# Mutating a Nanobody Against a COQ10 START Domain Protein

The target is the coenzyme Q-binding protein COQ10 START domain-containing protein.

Target sequence: MTKLRLERDLPYQPVQLWEMVGDVERYPEFIPWIKSLRAYNRGQLEDDIVRFDADVAVGFKLLSERFSTRVTRAAAALLVDFDLIRGPFRQLKGRWTFTPSPTGTTVAFDLDIDINNPLLDAVFKANFNLAVSKLLAIFESRARQLYGARR

Starting nanobody, numbered sequentially rather than by an antibody scheme: QVQLVESGGGLVQAGGSLRLSCAVSGRTSNIYAMGWFRQAPGKEREFVATIYWASGSTLYADSVKGRFTISRDTAKNMVFLQMNSLKIEDTALYYCAVSTYFRYGSVRRPEDYDYWGQGTQVTVSS

Computed backbone of the complex, before any changes:
């Protein structure tokens, strides 16, 4: 089982980053290891809360895998939750939060992951720090593309 | 861990205005929502207004819509309640509350809030 929390201050408004991260159907456009993402079962839980499911195909070198996740976007709280539906996990839970800061937004990502395939788990753990670093850099680069280099 | 101090209560004539303030101290990194509740003698604590910390989105009880305005200052960790067009039925002890966690559903119930202030009295006279 792996639990982690990442934080970074980015020079964009909270709602901008929330919209970017919550627009999961765009992930294949800019996240190299996400090969496809199909959203379905979209529903409104509350006035400010949208939920849908996503089937995700990932690939990296010789590894290929599929999983399904439930995505919740809360507009009032400015958060995006990812919960496990199906996949090679005993547990998968992610939460993005976006809080105002003096220079923009404090972006936080909380991940709770437990991979039940021993080979996949070994590869994940061996590459964990690099993968985390790449993920944050990818989203930061996407924000620059969408909202400008220096705002 | 989190401490709340209300101020700004007092005696005011019907039709008048008051501004309540609430200062938050302690561990404030996980504020999801802050709200105001009130309790009149012999009654249960009732929802007045809440503000989501991240977005600034607001919710109001129907009885105060158009008359009360909740706002926040994230730099000072403060929340405010501007109360205009006050009525005798607004007389109550007003509590500031904070939720430091998020779950889906309402932030209108006292159970949605985990830290509370001591309250500040608002008395509206005719």
């Amino acid at each position: 089982m792996t639990k982690l929390r990442l934080e970074r201050d980015l020079p964009y408004q909270p709602v901008q980053l929330w919209e970017m991260v919550g627009d999961v159907e765009r992930y294949p456009e800019f996240i190299p290891w996400i090969k496809s993402l199909r959203a379905y079962n979209r529903g409104q839980l509350e006035d400010d809360i949208v939920r849908f499911d996503a089937d995700v195909a990932v690939g990296f070198k010789l590894l290929s895998e599929r999983f399904s996740t439930r995505v919740t976007r809360a507009a009032a709280a400015l958060l995006v939750d990812f919960d496990l539906i199906r996949g090679p996990f005993r547990q998968l839970k992610g939460r993005w939060t976006f809080t105002p800061s003096p220079t923009g937004t404090t972006v936080a990502f909380d991940l709770d992951i437990d991979i039940n395939n021993p080979l996949l788990d070994a590869v994940f753990k061996a590459n964990f720090n690099l993968a985390v670093s790449k993920l944050l850099a990818i989203f930061e680069s996407r924000a620059r593309q969408l909202y400008g280099a220096r705002r | 861990q989190v401490q709340l101090v209300e101020s700004g209560g007092g005696l005011v004539q019907a039709g008048g205005s008051l501004r309540l303030s609430c200062a938050v101290s302690g561990r404030t990194s996980n504020i999801y929502a802050m709200g105001w509740f009130r309790q009149a003698p012999g009654k249960e604590r009732e929802f007045v207004a809440t503000i989501y910390w991240a977005s600034g989105s607001t919710l109001y009880a129907d009885s105060v819509k158009g008359r009360f305005t909740i706002s926040r200052d994230t730099a000072k960790n403060m929340v405010f309640l501007q109360m205009n067009s006050l009525k005798i039925e607004d007389t109550a002890l007003y509590y500031c509350a904070v939720s430091t966690y998020f779950r889906y559903g309402s932030v209108r119930r006292p159970e949605d809030y985990d830290y509370w202030g001591q309250g500040t009295q608002v008395t509206v006279s005719s």

All structures and effects are computed rather than measured, with each outcome drawn from a comparison of predicted interfaces.

Mutant 1. Ser106Arg replaces a serine in the binder's CDR3 loop that has no consistent contact with the target. The mutant ranks better than the starting design and becomes the parent, the design on which further mutations are made. Arg106 forms a salt bridge with target Asp47, while binder Tyr32 gains contact with target Ala77 and binder Ser57 eases off target Ala76. The likely benefit is a long, positive side chain reaching an acidic loop that serine could not.

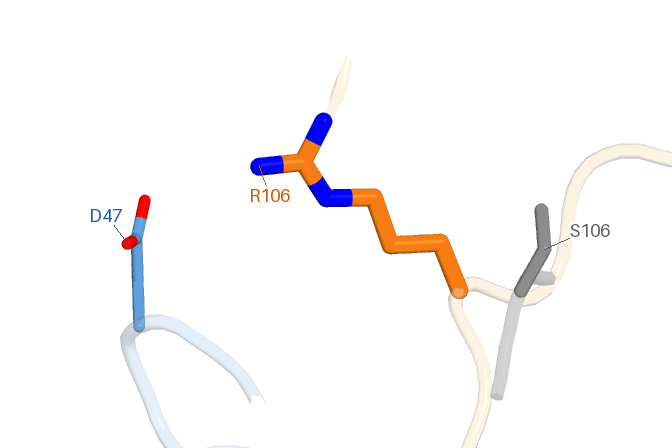
Ser106Arg beside target Asp47, with the old side chain in gray, the new one in orange and the target in blue. Each close-up shows one of several predicted models, with close polar atoms joined by dashes; the text counts only contacts that most of the models share.

Mutant 2. Tyr104Glu changes a CDR3 tyrosine that rests against target Ile49 and Thr72 and hydrogen-bonds to target Asp81. It ranks far worse than the parent, and the binder can no longer be placed reliably. Glutamate probably fails twice over, removing the ring and bringing a negative charge toward an aspartate.

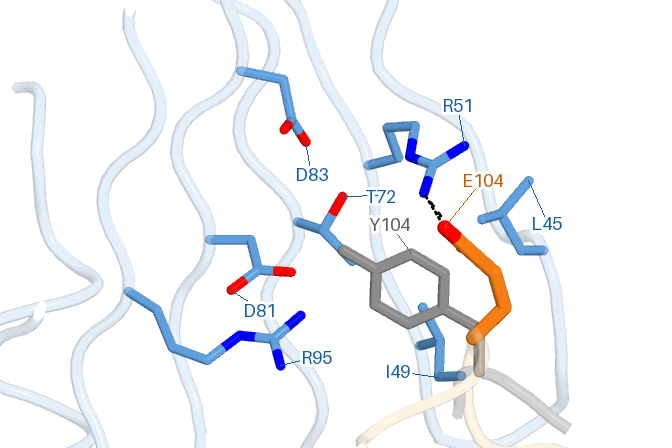
Tyr104Glu among target residues including Ile49, Thr72 and Asp81.

Mutant 3. Tyr52Arg/Phe102Ser replaces two aromatic binder residues: Tyr52 in CDR2 touches target Ala76, and Phe102 in CDR3 lies against target Ala74, Ala77, Leu79 and Arg95. The pair ranks far worse. No dependable model of the complex emerges. A charged residue and a small polar one plausibly cover this largely nonpolar patch poorly, though their effects cannot be separated.

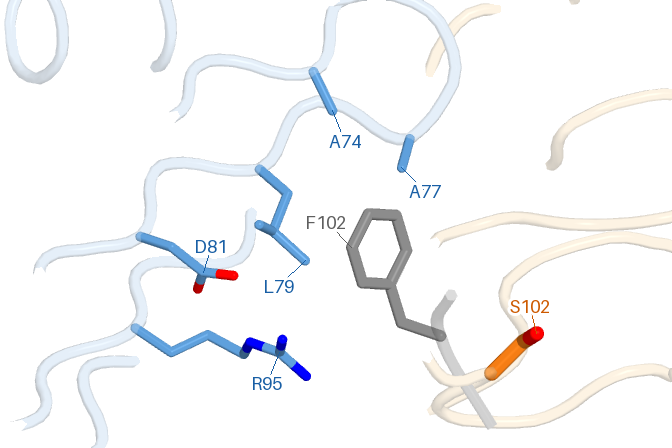
Phe102Ser overlaid on the parent's pose, with target Ala74, Ala77, Leu79 and Arg95.

Mutant 4. Tyr52Arg/Tyr104Trp alters both the tyrosine on target Ala76 and the one that meets target Ile49, Thr72 and Asp81. The ranking is much worse than the parent's, and the binder's position becomes uncertain. Tryptophan is aromatic but lacks the hydroxyl, and arginine adds charge beside an alanine, so either could be responsible.

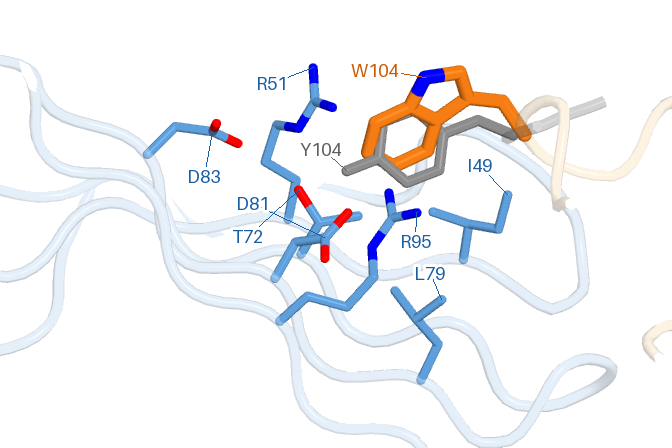
Tyr104Trp overlaid on the parent's pose, near target Ile49, Thr72 and Asp81.

Mutant 5. Ala54Met lengthens a small CDR2 side chain that sits against target Leu78. This mutant ranks worse. The binder shifts, with Met54 lying on target Thr97 and making a backbone hydrogen bond to target Thr99. Neighboring CDR2 contacts rearrange, and binder Phe102 loses target Ala74 and Ala77. Making room for methionine seems to cost more than its new contacts return.

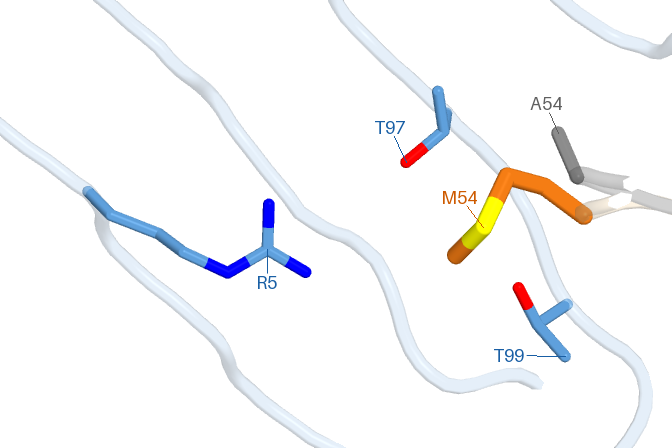
Ala54Met with target Arg5, Thr97 and Thr99, the parent overlaid on the mutant's pose.

Mutant 6. Tyr104Trp, now alone, enlarges the ring that contacts target Ile49 and Thr72 and whose hydroxyl can bond to target Asp81. The result ranks far worse. Tryptophan keeps both packing contacts but loses the hydrogen bond. Elsewhere, binder Arg106 loses its salt bridge and binder Phe102 leaves target Arg95. An aromatic ring is apparently not enough, and the extra bulk may disturb the rest of the loop.

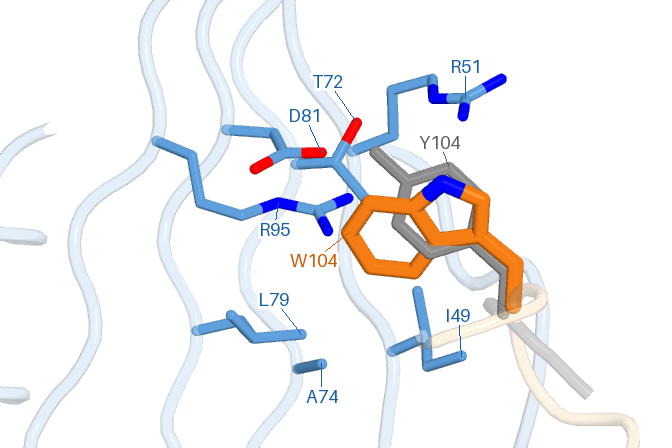
Tyr104Trp with target Ile49, Thr72, Asp81 and Arg95.

Mutant 7. Ser29Asn/Tyr104Glu combines a change in CDR1, where serine only grazes target Thr99, with replacement of the tyrosine at target Ile49, Thr72 and Asp81. It ranks far worse and yields no trustworthy pose. Tyr104Glu did the same alone, so little can be learned about Ser29Asn.

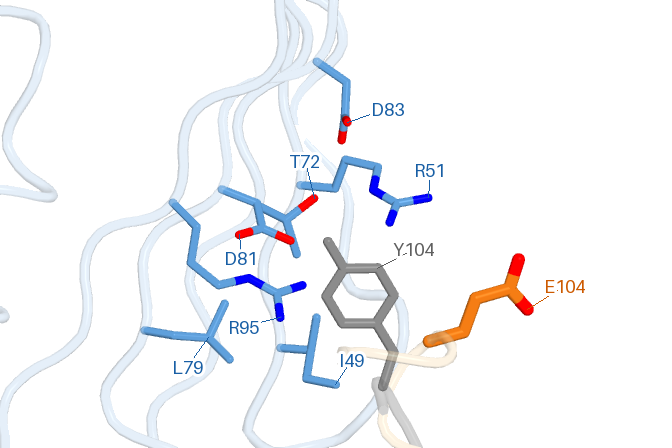
Tyr104Glu in the double mutant, with target Ile49, Thr72 and Asp81.

Mutant 8. Arg103Tyr exchanges a CDR3 arginine that makes no lasting contact with the target. The mutant ranks better and becomes the parent, carrying Arg103Tyr/Ser106Arg. Tyr103 has no steady partner either. Binder Tyr32 moves from target Ala77 to Leu79, binder Tyr52 picks up target Ala77, and binder Phe102 loses target Arg95. The gain may be indirect, through the shape of the loop, but the contacts do not settle its cause.

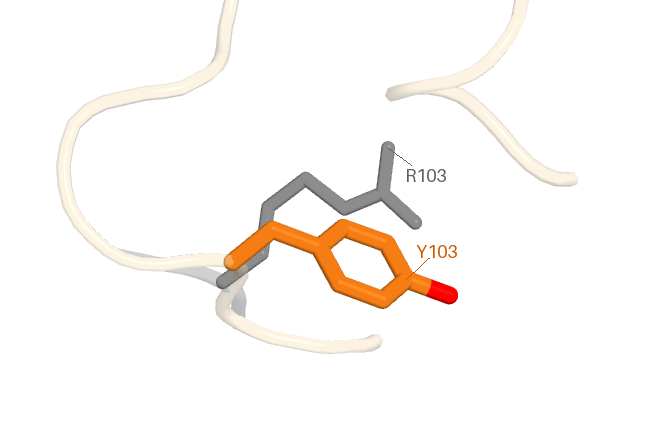
Arg103Tyr, with no target residue near enough to be drawn.

Mutant 9. Tyr104Glu is made in the new parent, where the tyrosine lies against target Ile49, Thr72 and Asp81 and hydrogen-bonds to the last. It ranks worse. This time a pose is obtained, in which Glu104 merely brushes target Glu46 and Ile49, while binder Phe102 regains target Arg95. Lost packing and an acidic neighborhood remain the likely explanation.

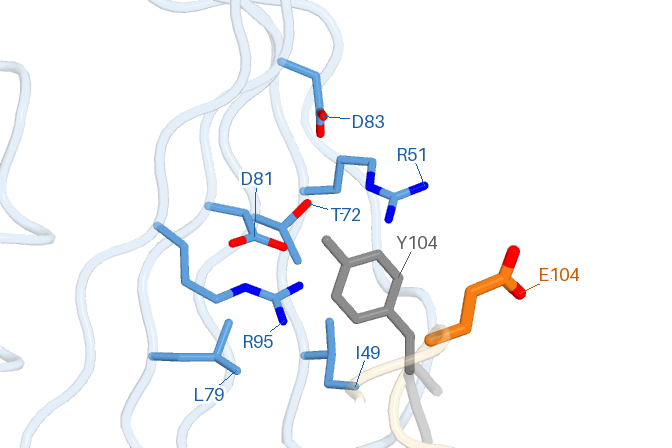
Tyr104Glu with target Ile49, Arg51, Thr72 and Asp81.

Mutant 10. Gly105Asn adds a side chain at a CDR3 position that scarcely reaches target Glu46 and Ile49. The ranking is essentially unchanged, and the parent is retained. Asn105 packs against both residues and hydrogen-bonds to target Asp48, but binder Tyr104 loses its packing with target Asp81. The gains and the loss may cancel.

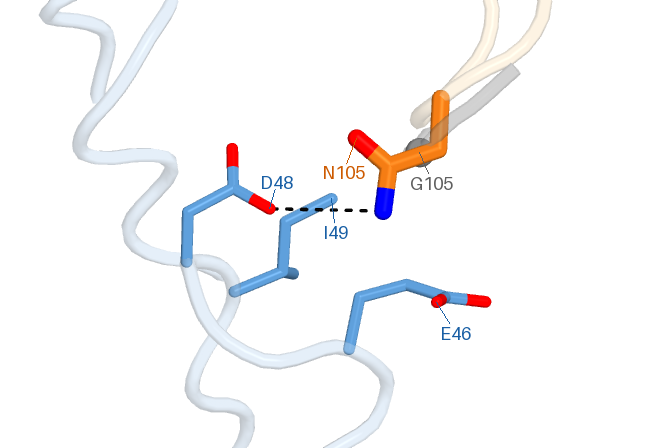
Gly105Asn beside target Glu46, Asp48 and Ile49.

Mutant 11. Asn30Tyr/Tyr52Asp changes a CDR1 asparagine in faint contact with target Arg5 and the CDR2 tyrosine covering target Ala76 and Ala77. Together they rank far worse, leaving the binder without a reliable placement. Aspartate is probably a poor partner for two alanines, although the added bulk at binder position 30 may also contribute.

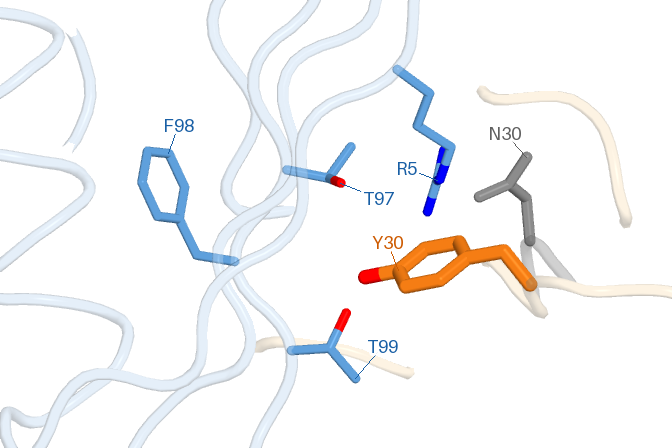
Asn30Tyr overlaid on the parent's pose, with target Arg5, Thr97, Phe98 and Thr99.

Mutant 12. Trp53Glu replaces a CDR2 tryptophan that only skims target Thr99 and Pro100. The mutant ranks far worse. Glu53 still lightly touches target Pro100, and so small a change in contacts does not explain the drop. The tryptophan may support the binder's own loops, or a negative charge may be unwelcome here.

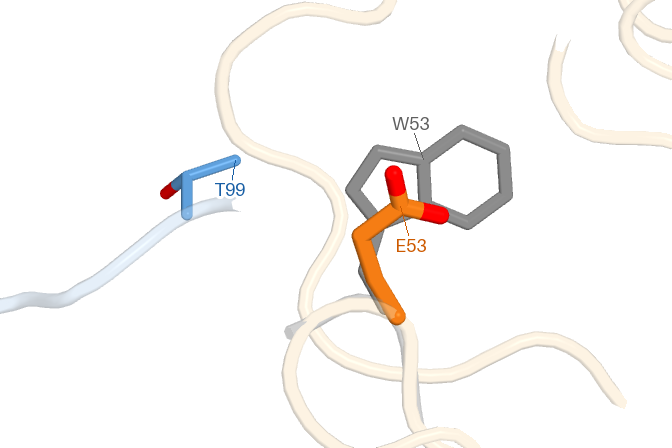
Trp53Glu near target Thr99.

Mutant 13. Phe102Leu puts a smaller hydrophobic side chain in place of the ring spanning target Ala74, Ala77 and Leu79. A far worse ranking follows. Of those three, Leu102 keeps only Leu79, and it adds a backbone hydrogen bond to target Arg95. The binder shifts, parting its Ala54 from target Leu78 and breaking the hydrogen bond between its Tyr104 and target Asp81. The broad, flat ring seems to hold the other contacts in register.

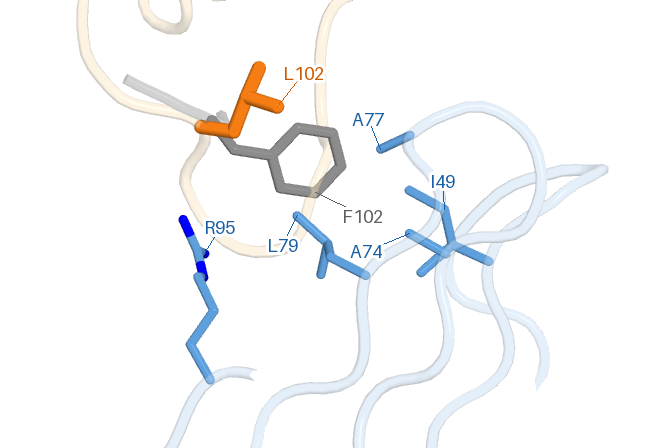
Phe102Leu with target Ala74, Ala77, Leu79 and Arg95.

Mutant 14. Ser57Gly removes a CDR2 side chain in marginal contact with target Ala76. It ranks much worse than the parent. Gly57 has no stable contact, and the binder moves so that its Ala54 leaves target Leu78 for Thr97 and Thr99. Binder Ser55 loses its packing against target Ala76, and binder Phe102 loses target Ala77. The displacement resembles that of Ala54Met, perhaps arising here because glycine makes the loop more flexible.

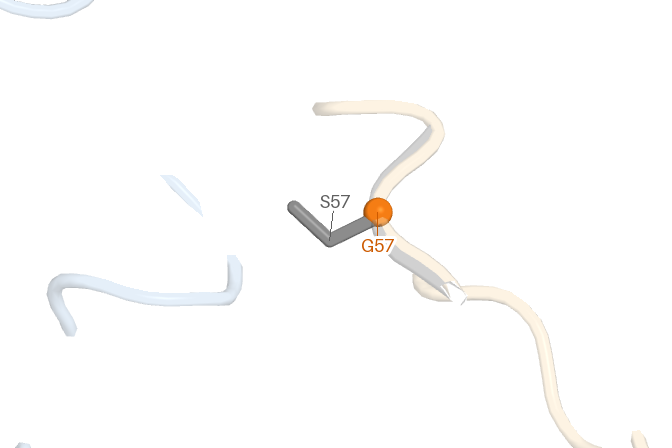
Ser57Gly, with the parent overlaid on the mutant's pose and no target residue near enough to be drawn.

Mutant 15. Tyr104Leu substitutes a purely nonpolar side chain for the tyrosine that contacts target Ile49 and Thr72 and bonds to target Asp81. The design ranks far worse. Leu104 makes only glancing contact with target Leu45, Glu46, Ile49 and Arg51. Taken with glutamate and tryptophan, this suggests that the site needs both the shape of tyrosine's ring and its hydroxyl.

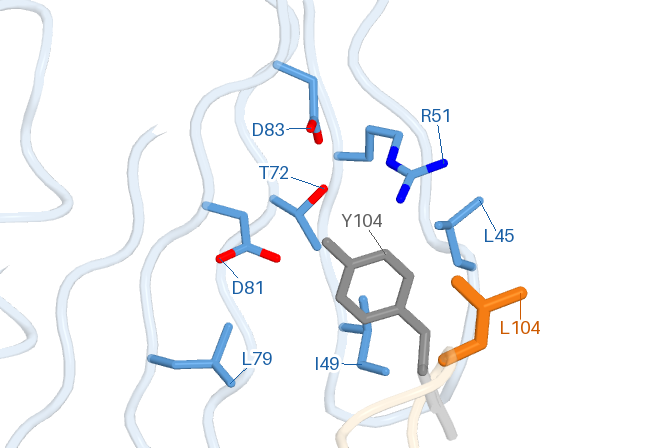
Tyr104Leu with target Leu45, Ile49, Arg51, Thr72 and Asp81.

Mutant 16. Gly105Arg/Tyr113Phe changes two CDR3 residues, the glycine that grazes target Glu46 and Ile49 and a tyrosine with no regular target contact. This combination ranks better, and both mutations pass into the parent. Arg105 still only brushes the same two residues, and Phe113 finds no steady partner, so direct contacts do not account for the gain. Attraction between arginine and the nearby acidic stretch of the target is plausible, as is an effect of Phe113 within the binder, but neither mutation is tested alone.

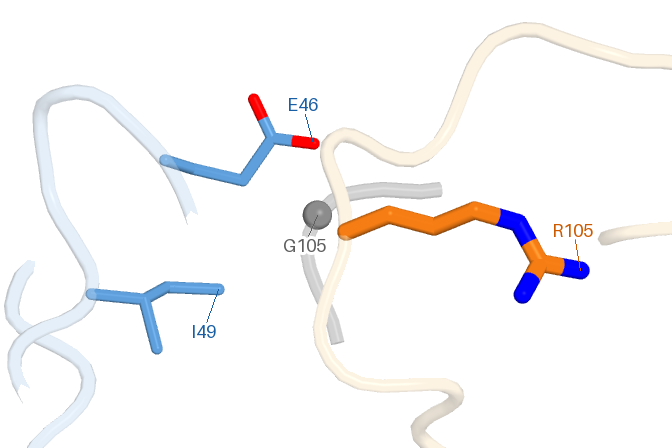
Gly105Arg beside target Glu46 and Ile49.

Mutant 17. Tyr52Leu/Phe102Leu replaces the ring on target Ala76 and Ala77 along with the one that now touches target Ile49, Ala74, Ala77 and Leu79. The mutant ranks far worse, and its pose is too uncertain to interpret. Phe102Leu was already very costly in the previous parent, so the share due to Tyr52Leu is unknown.

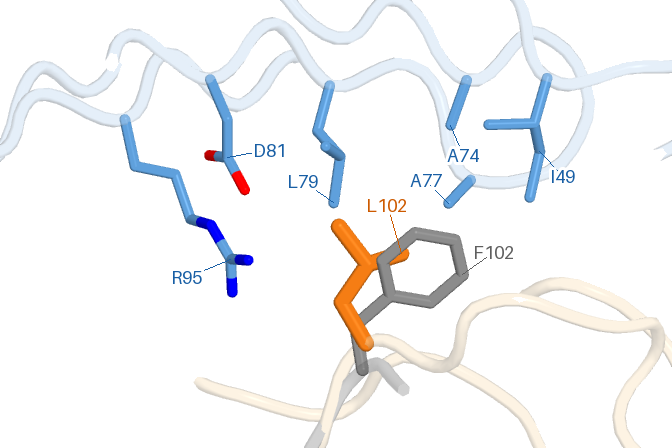
Phe102Leu overlaid on the parent's pose, with target Ile49, Ala74, Ala77 and Leu79.

Mutant 18. Tyr32Trp/Tyr52Glu alters a CDR1 tyrosine that rests on target Leu79 and hydrogen-bonds to target Arg95, together with the tyrosine over target Ala76 and Ala77. Against the parent it ranks far worse, with no convincing arrangement of the two proteins. Tryptophan may forfeit the hydrogen bond, and glutamate would bring charge to a nonpolar patch. Either or both could explain the result.

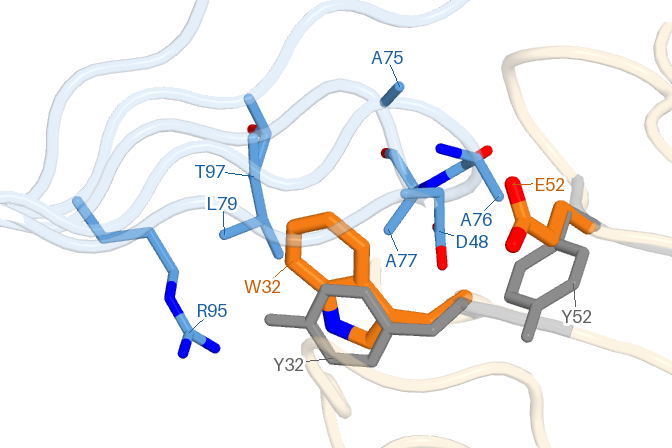
Tyr32Trp/Tyr52Glu overlaid on the parent's pose, with target Ala76, Ala77, Leu79 and Arg95.

The best design overall is mutant 16, which carries Arg103Tyr/Gly105Arg/Ser106Arg/Tyr113Phe. It ranks far better than the starting nanobody, and its interface is predicted with confidence.

Final sequence: QVQLVESGGGLVQAGGSLRLSCAVSGRTSNIYAMGWFRQAPGKEREFVATIYWASGSTLYADSVKGRFTISRDTAKNMVFLQMNSLKIEDTALYYCAVSTYFYYRRVRRPEDFDYWGQGTQVTVSS

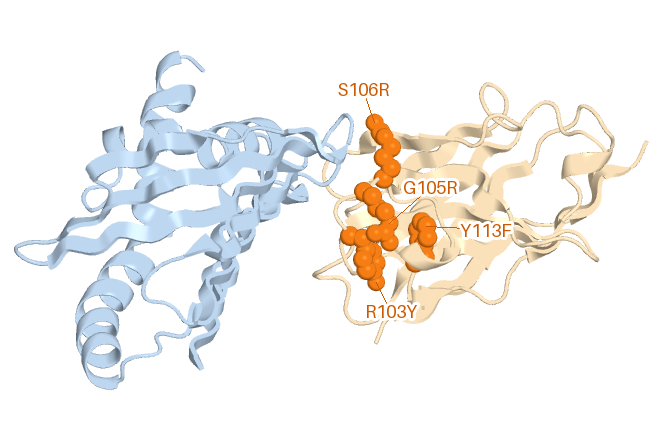
The final complex, with the target in pale blue, the binder in pale orange and the side chains that differ from the start as orange spheres.

The predictions favor a binder that covers the target's nonpolar patch of Ala74, Ala76, Ala77, Leu78 and Leu79 and places polar partners around it. Two CDR3 rings are central. Binder position 102 favors phenylalanine, which spans target Ile49, Ala74, Ala77 and Leu79, and position 104 favors tyrosine, which lies on target Thr72 and hydrogen-bonds to Asp81. Binder Tyr52 covers target Ala76 and Ala77, and binder Tyr32 meets target Leu79 and Arg95. Both seem worth keeping, although neither is mutated alone.

In the binder's CDR2, the favored design has a small alanine at 54 against target Leu78 and a serine at 55 bonded to the backbone of target Ala76. It also retains Trp53 and Ser57, which matter more than their light contacts suggest. At the acidic edge of the site, the predictions favor arginine at binder position 106, paired with target Asp47. Arg103Tyr and the pair Gly105Arg/Tyr113Phe help for less certain reasons.

The changes to avoid in the binder are leucine at 102 or 104, tryptophan at 104, glutamate at 53 or 104, a long side chain such as methionine at 54, and glycine at 57. Charged residues at 52 are also suspect, though that evidence comes only from double mutants.